# Reading the interface between a minibinder and a phage tail protein

The target is a phage-related minor tail protein from Mannheimia haemolytica, possibly just one domain of it. Its binding site is mostly helical, with a short loop, and mixes hydrophobic side chains with polar and charged ones.

Target sequence: MATGASSEDMAKIAISSMQQFGIKEEDIGRALDMAVAAGQAGSFELAYMASWLPQQMAAAKQAGLSSIEGFERLLIANQQARVTAGTSDEAGNNLVNLLGKITAKETNERFKNIEYKSVEDQT

Starting binder, 64 residues: MSTFIEEIEKQEEKVDPKNEKLRELLKIFYDIVLENEDDEELAPFKTPEGVEQAFKILKLFASR

Modelled complex:
């Protein structure tokens, strides 16, 4: 990995991708290679991925992303957010906020629908 | 009518009618913005550029 990111940064990304997205140990090398490539091609750098991806993966998992395919989409989402943000920290935070609000709203809607259906059916 | 609503309608015209997940996510995005007009955390996504950006991001999450 030919970047400025520390080994600690790479470990944070790897551990979170395994814990949140279920990426298997055999695929971690590919996942990290994707992260390196995205940071080199875009303006959302690898060091900032270590800062933001753990929070983002937790939220994105609730939005339905998982596996290495979902991880790739999350990487692209950060690069998209960086286009309109002035800094990488702003981009990472904006994406966390968007995902957090969407998943909170989505969860409330699903809970409301399930609870009402279950109660009506039991009577 | 705000420029946010106009931009959302513009982006909705681009949605494949068969992509139910993207339509759901876009509706959720619309609802959270309207319910939280004073929420500065969503401010980056309320401009026309921000709406377009949010749509591209939601499209990535709805793929599949």
């Amino acid at each position: 990995m030919a970047t400025g990111a520390s080994s600690e940064d790479m470990a944070k990304i790897a551990i979170s991708s395994m814990q949140q997205f279920g990426i298997k140990e055999e695929d971690i090398g590919r996942a990290l290679d994707m992260a390196v490539a995205a940071g080199q091609a875009g303006s959302f750098e690898l060091a900032y991925m270590a800062s933001w991806l753990p929070q983002q993966m937790a939220a994105a998992k609730q939005a339905g992303l998982s596996s290495i395919e979902g991880f790739e989409r999350l990487l692209i989402a950060n690069q998209q957010a960086r286009v309109t943000a002035g800094t990488s920290d702003e981009a990472g935070n904006n994406l966390v906020n968007l995902l957090g609000k969407i998943t909170a709203k989505e969860t409330n809607e699903r809970f409301k629908n399930i609870e009402y259906k279950s109660v009506e059916d039991q009577t | 009518m705000s420029t946010f609503i106009e931009e959302i309608e513009k982006q909705e015209e681009k949605v494949d009618p068969k992509n139910e997940k993207l339509r759901e996510l876009l509706k959720i995005f619309y609802d959270i913005v309207l319910e939280n007009e004073d929420d500065e955390e969503l401010a980056p996504f309320k401009t026309p550029e921000g709406v377009e950006q949010a749509f591209k991001i939601l499209k990535l999450f709805a793929s599949r």

Every structure and binding effect here is computed rather than measured. Each step swaps binder residues in the running best, which is initially the starting design.

## 1. F61I

Phe61, in the binder's fourth helix, rests against the target's Leu65 and Leu99. After F61I, the binder is predicted to hold on about as tightly as the running best does. Isoleucine reaches the same leucines, so an aromatic ring seems unnecessary. The swap is not kept.

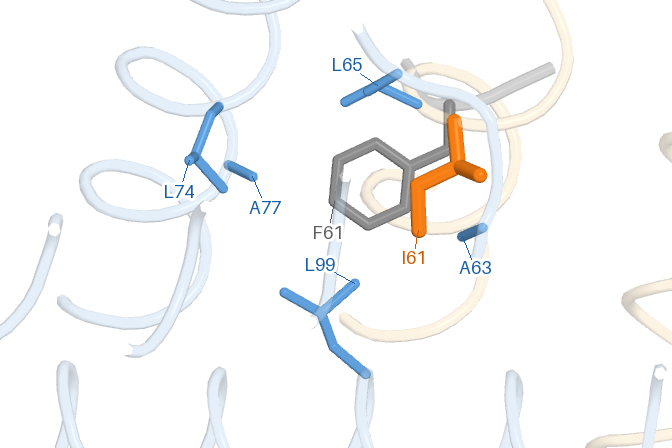
F61I near the target's Leu65 and Leu99, with the old side chain gray, the new one orange and target residues blue. Here and below, any dashes link polar atoms that lie close in one sampled model; only those that persist from model to model count as bonds in the text.

## 2. F61I and R64Q

F61I is now paired with R64Q. Phe61 touches the target's Leu65 and Leu99, while the binder's terminal Arg64 forms a salt bridge with the target's Glu69 but sits near the like-charged Arg73. The result is a tighter predicted binder than the running best, and both swaps are carried forward.

Ile61 retains Leu99. Gln64 lies against the target's Leu65 and hydrogen-bonds to Arg73 and the Gly70 backbone. Since F61I alone made little difference, the gain probably involves trading charge repulsion for neutral hydrogen bonding.

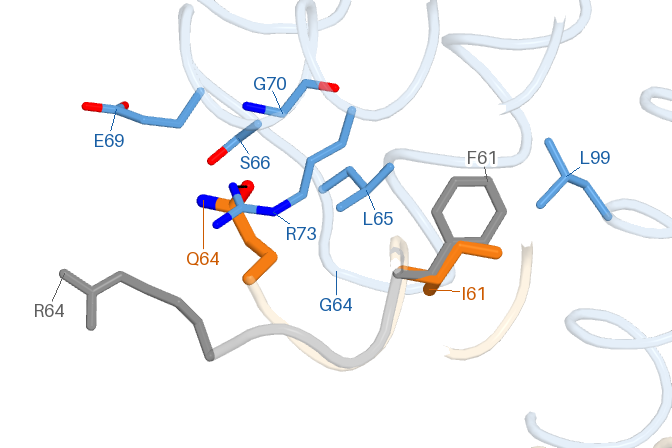
R64Q and F61I with the target's Leu65, Glu69, Gly70, Arg73 and Leu99.

## 3. Q53V

Gln53, in the fourth helix, leans on the target's Val83 and Thr84. The model's output for Q53V is improved binding, and the swap is kept. Valine preserves those contacts and adds Gln80, while the binder's Ile57 gains Gln80 and Leu60 gains Arg73. A compact hydrophobic side chain may let this helix settle closer.

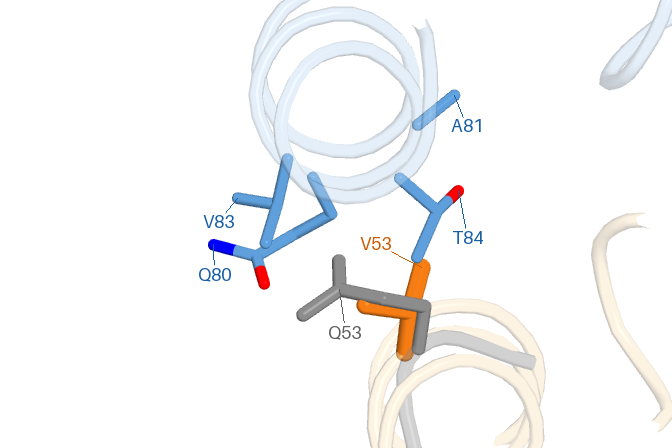
Q53V beside the target's Gln80, Val83 and Thr84.

## 4. K14Q

Lys14, in the first helix, has no steady target contact. In the computational screen, K14Q is predicted to leave binding unchanged. Glutamine also stays clear of the target, so this charge seems dispensable. The running best stands.

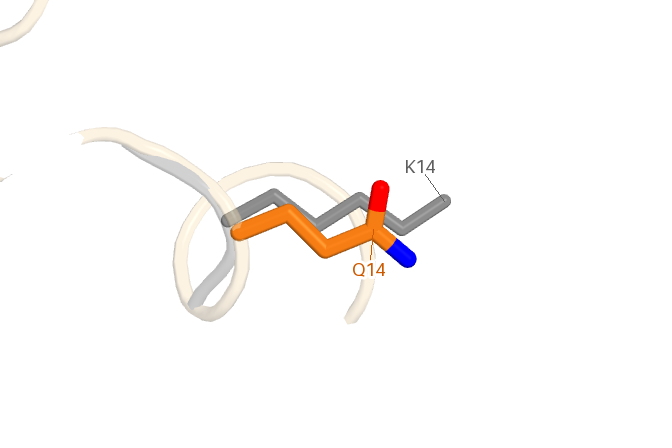
K14Q, with no target residue close enough to draw.

## 5. N36D

Asn36 lies in a binder loop without a lasting target partner. The N36D variant's predicted binding parallels the running best. Aspartate finds no partner either, which probably explains why the added charge achieves nothing. It is dropped.

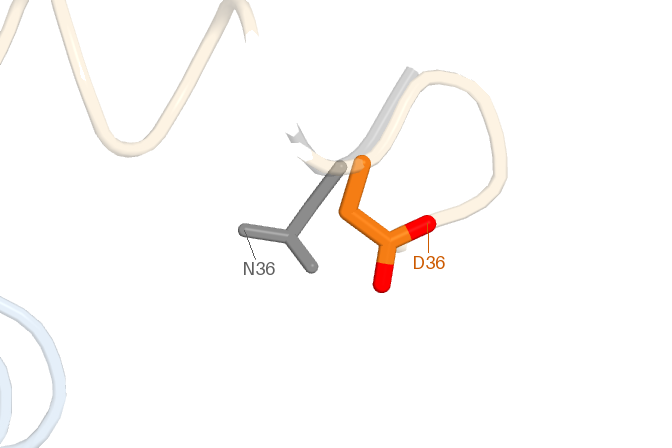
N36D, with no target residue within drawing range.

## 6. E35L

Glu35, in the second helix, forms a salt bridge with the target's Lys105. Swapped into the running best, E35L does not noticeably alter predicted binding. Leucine loses the bridge and makes no steady contact, suggesting this ion pair is not essential here. Glu35 stays.

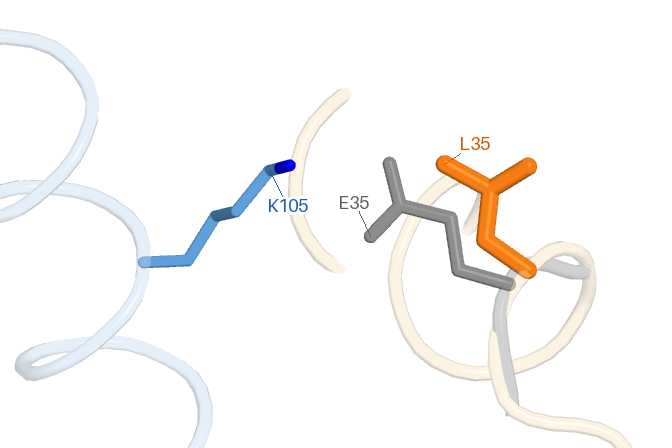
E35L beside the target's Lys105.

## 7. L60V

Leu60, in the fourth helix, nestles against the target's Arg73, Ile76 and Ala77, and its backbone hydrogen-bonds to Arg73. After L60V, the binder is predicted to hold on more loosely than the running best.

Valine loses Ala77 and the hydrogen bond, and the binder's Gln64 lets go of the target's Gly70. Being shorter and less suited to helices, valine probably fits less well. Leu60 is retained.

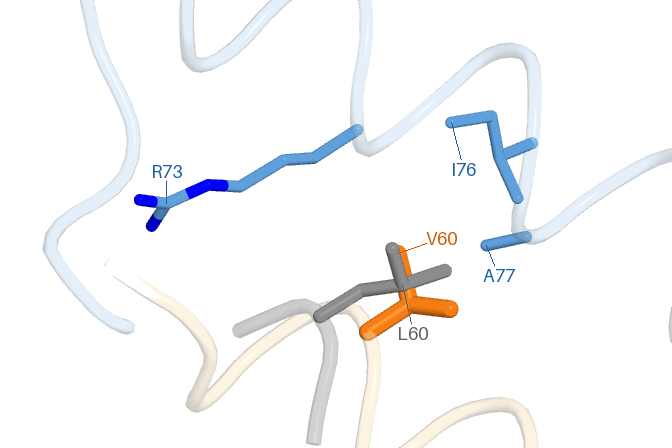
L60V with the target's Arg73, Ile76 and Ala77.

## 8. Q64P

The binder's Gln64 touches the target's Leu65 and hydrogen-bonds to the Gly70 backbone. Q64P gives a looser predicted binder and is rejected. Proline makes only a backbone hydrogen bond to Arg73, and the binder's Ser63 loses its own bond to that residue. Proline's rigidity and lack of a hydrogen-bond donor are plausible causes.

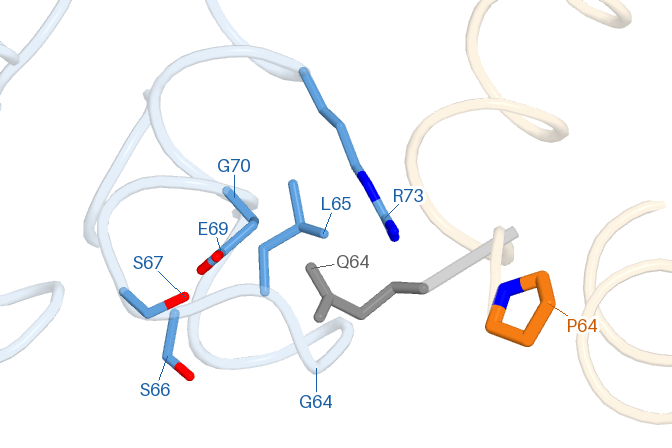
Q64P near the target's Leu65, Gly70 and Arg73.

## 9. Q64R

Q64R restores the original arginine where Gln64 meets the target's Leu65 and Gly70. The model reports impaired binding, so glutamine stays. Arginine gives up both contacts for a backbone hydrogen bond to Arg73. This swap isolates position 64 and supports the reading of step 2: a neutral amide seems to suit Arg73's surroundings better than another positive charge.

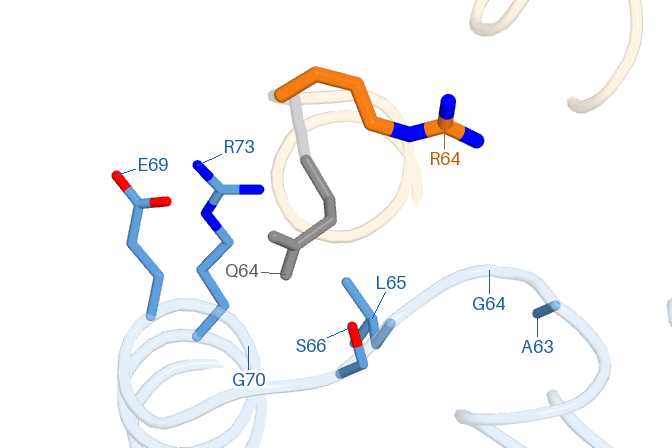
Q64R near the target's Leu65, Glu69, Gly70 and Arg73.

## 10. E24R

Glu24, in the second helix, sits near the target's like-charged Glu106. E24R is predicted to leave binding unchanged and is not kept. Arginine finds no steady partner, and the binder's Lys21 loses its salt bridge to Glu106. Any relief from repulsion may be offset by that loss.

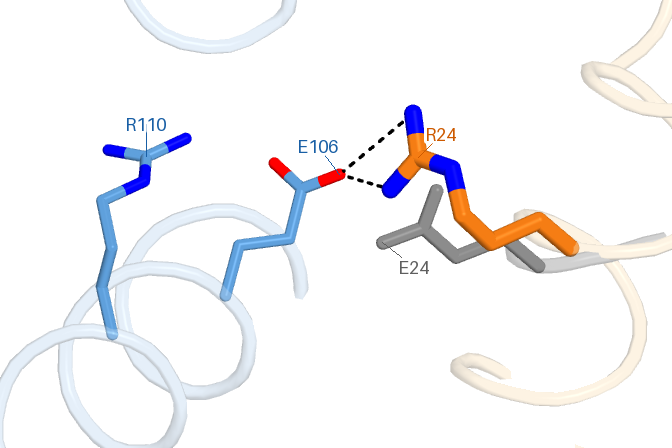
E24R with the target's Glu106 and Arg110.

## 11. Q11L

Gln11, in the first helix, makes no steady contact with the target. The Q11L variant's predicted binding outperforms the running best, and it is carried forward.

Leu11 makes no steady contact either, but the binder shifts on the target. Its Leu25 gains Glu106, Ile32 gains Ile102 and Glu41 gains Asn94. Its Glu24 moves away from Glu106, while Asp39 loses a salt bridge to Lys101. Leucine may act through the binder's own fold, though the contacts do not establish how.

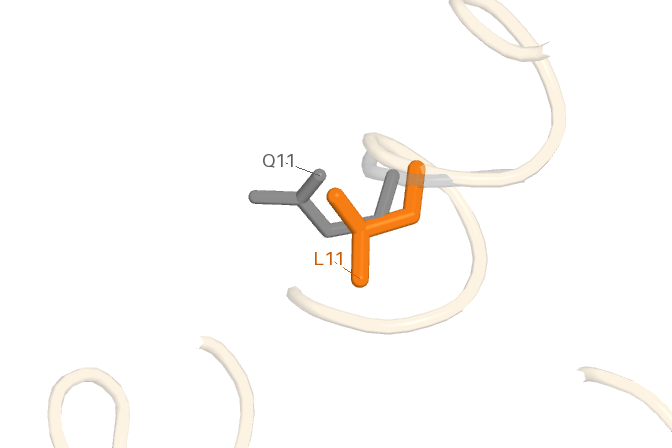
Q11L, with the old binder laid onto the new pose and no target residue close enough to draw.

## 12. P44G

Pro44, in the third helix, now fits against the target's Gln80, Ala81 and Thr84, with a backbone hydrogen bond to Gln80. Swapped in, P44G impairs predicted binding and is discarded. Glycine only grazes the target's Thr84 and Asn94, and the binder shifts. Proline's ring probably supplies both contact surface and stiffness.

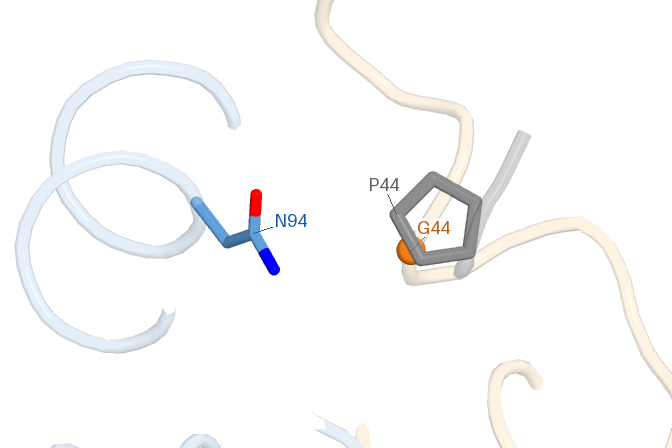
P44G near the target's Asn94, with the old binder laid onto the new pose.

## 13. E35A

The binder's Glu35 still pairs with the target's Lys105. After E35A, the binder is predicted to hold on more loosely, so Glu35 remains.

Alanine has no steady contact, and the bridge from the binder's Lys21 to Glu106 also disappears. Yet leucine gave up Lys105 in step 6 without evident cost. Side-chain size, helix packing or the pose adopted since then could matter, and the contacts do not settle which.

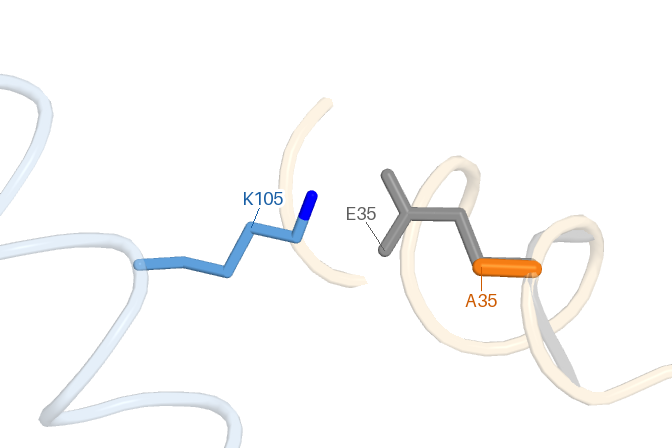
E35A beside the target's Lys105.

## 14. L42N

Leu42, in the third helix, lies against the target's Leu98. L42N yields a far looser predicted binder and is rejected. The model cannot place the variant reliably, so there are no new contacts to read. A polar amide likely disrupts this hydrophobic pairing, the binder's core, or both.

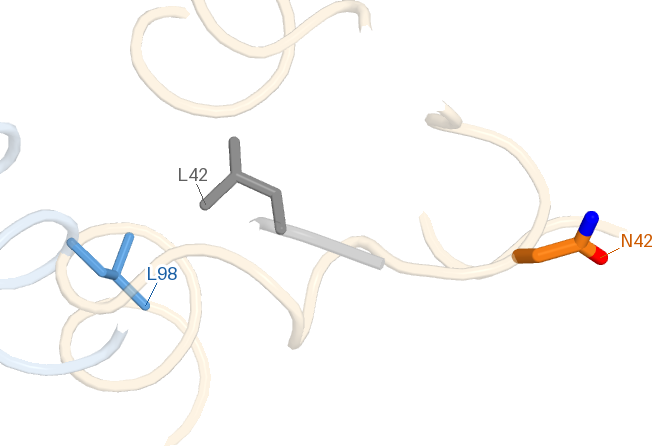
L42N near the target's Leu98, with the variant laid onto the earlier design's pose.

## 15. L58F

Leu58, in the fourth helix, only brushes the target's Ile102. The model's output for L58F is severely impaired binding, with no dependable placement on the target. Such a slight contact hardly explains the loss, but the larger ring may crowd the binder's core. Leu58 stays.

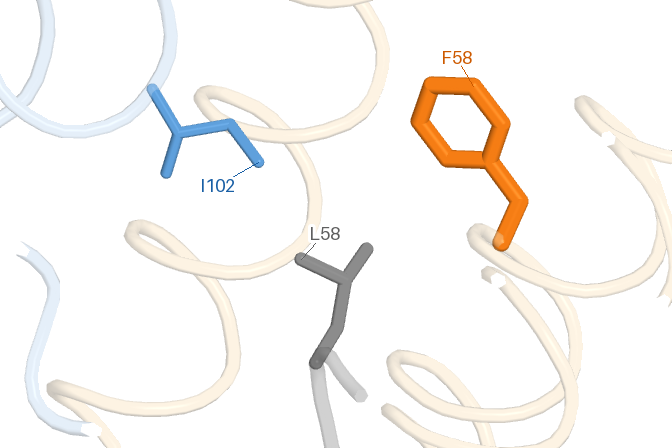
L58F near the target's Ile102, with the variant laid onto the earlier design's pose.

## 16. I28E

Ile28, in the second helix, presses against the target's Lys105 and Glu106. I28E is predicted to weaken binding greatly and is dropped.

Glutamate only skims the target's Ile102, the binder shifts, and its Lys21 and Leu25 both lose Glu106. Charged residues have hydrocarbon stems that a nonpolar neighbor can cover. Glutamate probably does this poorly and may also repel Glu106.

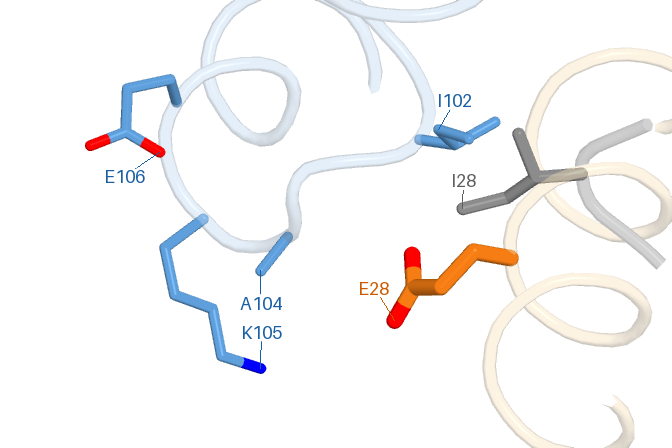
I28E with the target's Ile102, Lys105 and Glu106.

## 17. E24I and L25V

In the second helix, Glu24 lightly touches the target's Glu109, and Leu25 rests on Glu106. The E24I and L25V variant's predicted binding falls far short of the running best, and neither swap is kept.

Both new side chains make only glancing contact with the target. The binder shifts, and its Pro44 loses the hydrogen bond to Gln80. Adjacent beta-branched residues may unsettle the helix, or valine may be too short, but neither swap can be blamed individually.

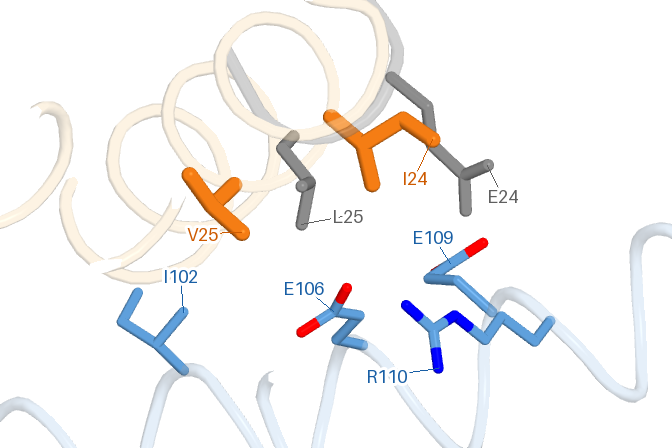
E24I and L25V with the target's Ile102, Glu106 and Glu109.

## What the target wants

The best design is the one from step 11, carrying Q11L, Q53V, F61I and R64Q. Its interface is confidently modelled, and its predicted binding is far better than that of the start.

Final sequence: MSTFIEEIEKLEEKVDPKNEKLRELLKIFYDIVLENEDDEELAPFKTPEGVEVAFKILKLIASQ

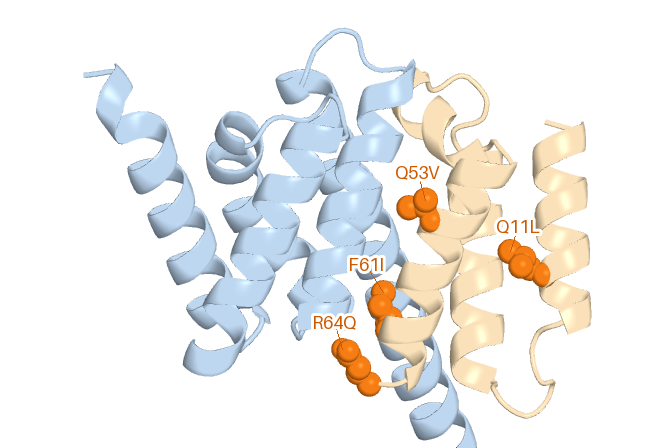
The whole final complex, with the target pale blue, the binder pale orange and side chains that differ from the start as orange spheres.

The predictions favor nonpolar contacts across the binder's second, third and fourth helices. In the second, Leu25, Ile28 and Ile32 cover the target's Lys101, Ile102, Lys105 and Glu106, flanked by salt bridges from Lys21 and Glu35. In the third, Leu42 and Phe45 meet the target's Leu98, while rigid Pro44 fits against Gln80, Ala81 and Thr84.

The fourth helix favors compact valine at 53, now against the target's Ile76, Ala77 and Gln80, and leucine at 60, against Leu65, Glu69 and Arg73. The binder's Ile57 and Ile61 also meet Leu65. Position 64 favors neutral glutamine, which in this pose hydrogen-bonds to the target's Ser66. Away from the interface, leucine is preferred to glutamine at 11.

The predictions argue against charge at binder position 28, polarity at 42, extra bulk at 58, glycine at 44, alanine at 35, valine at 60, proline or arginine at 64, and Ile24 combined with Val25. They favor well-fitting hydrophobic side chains, ending in a neutral hydrogen-bonding residue beside the target's loop.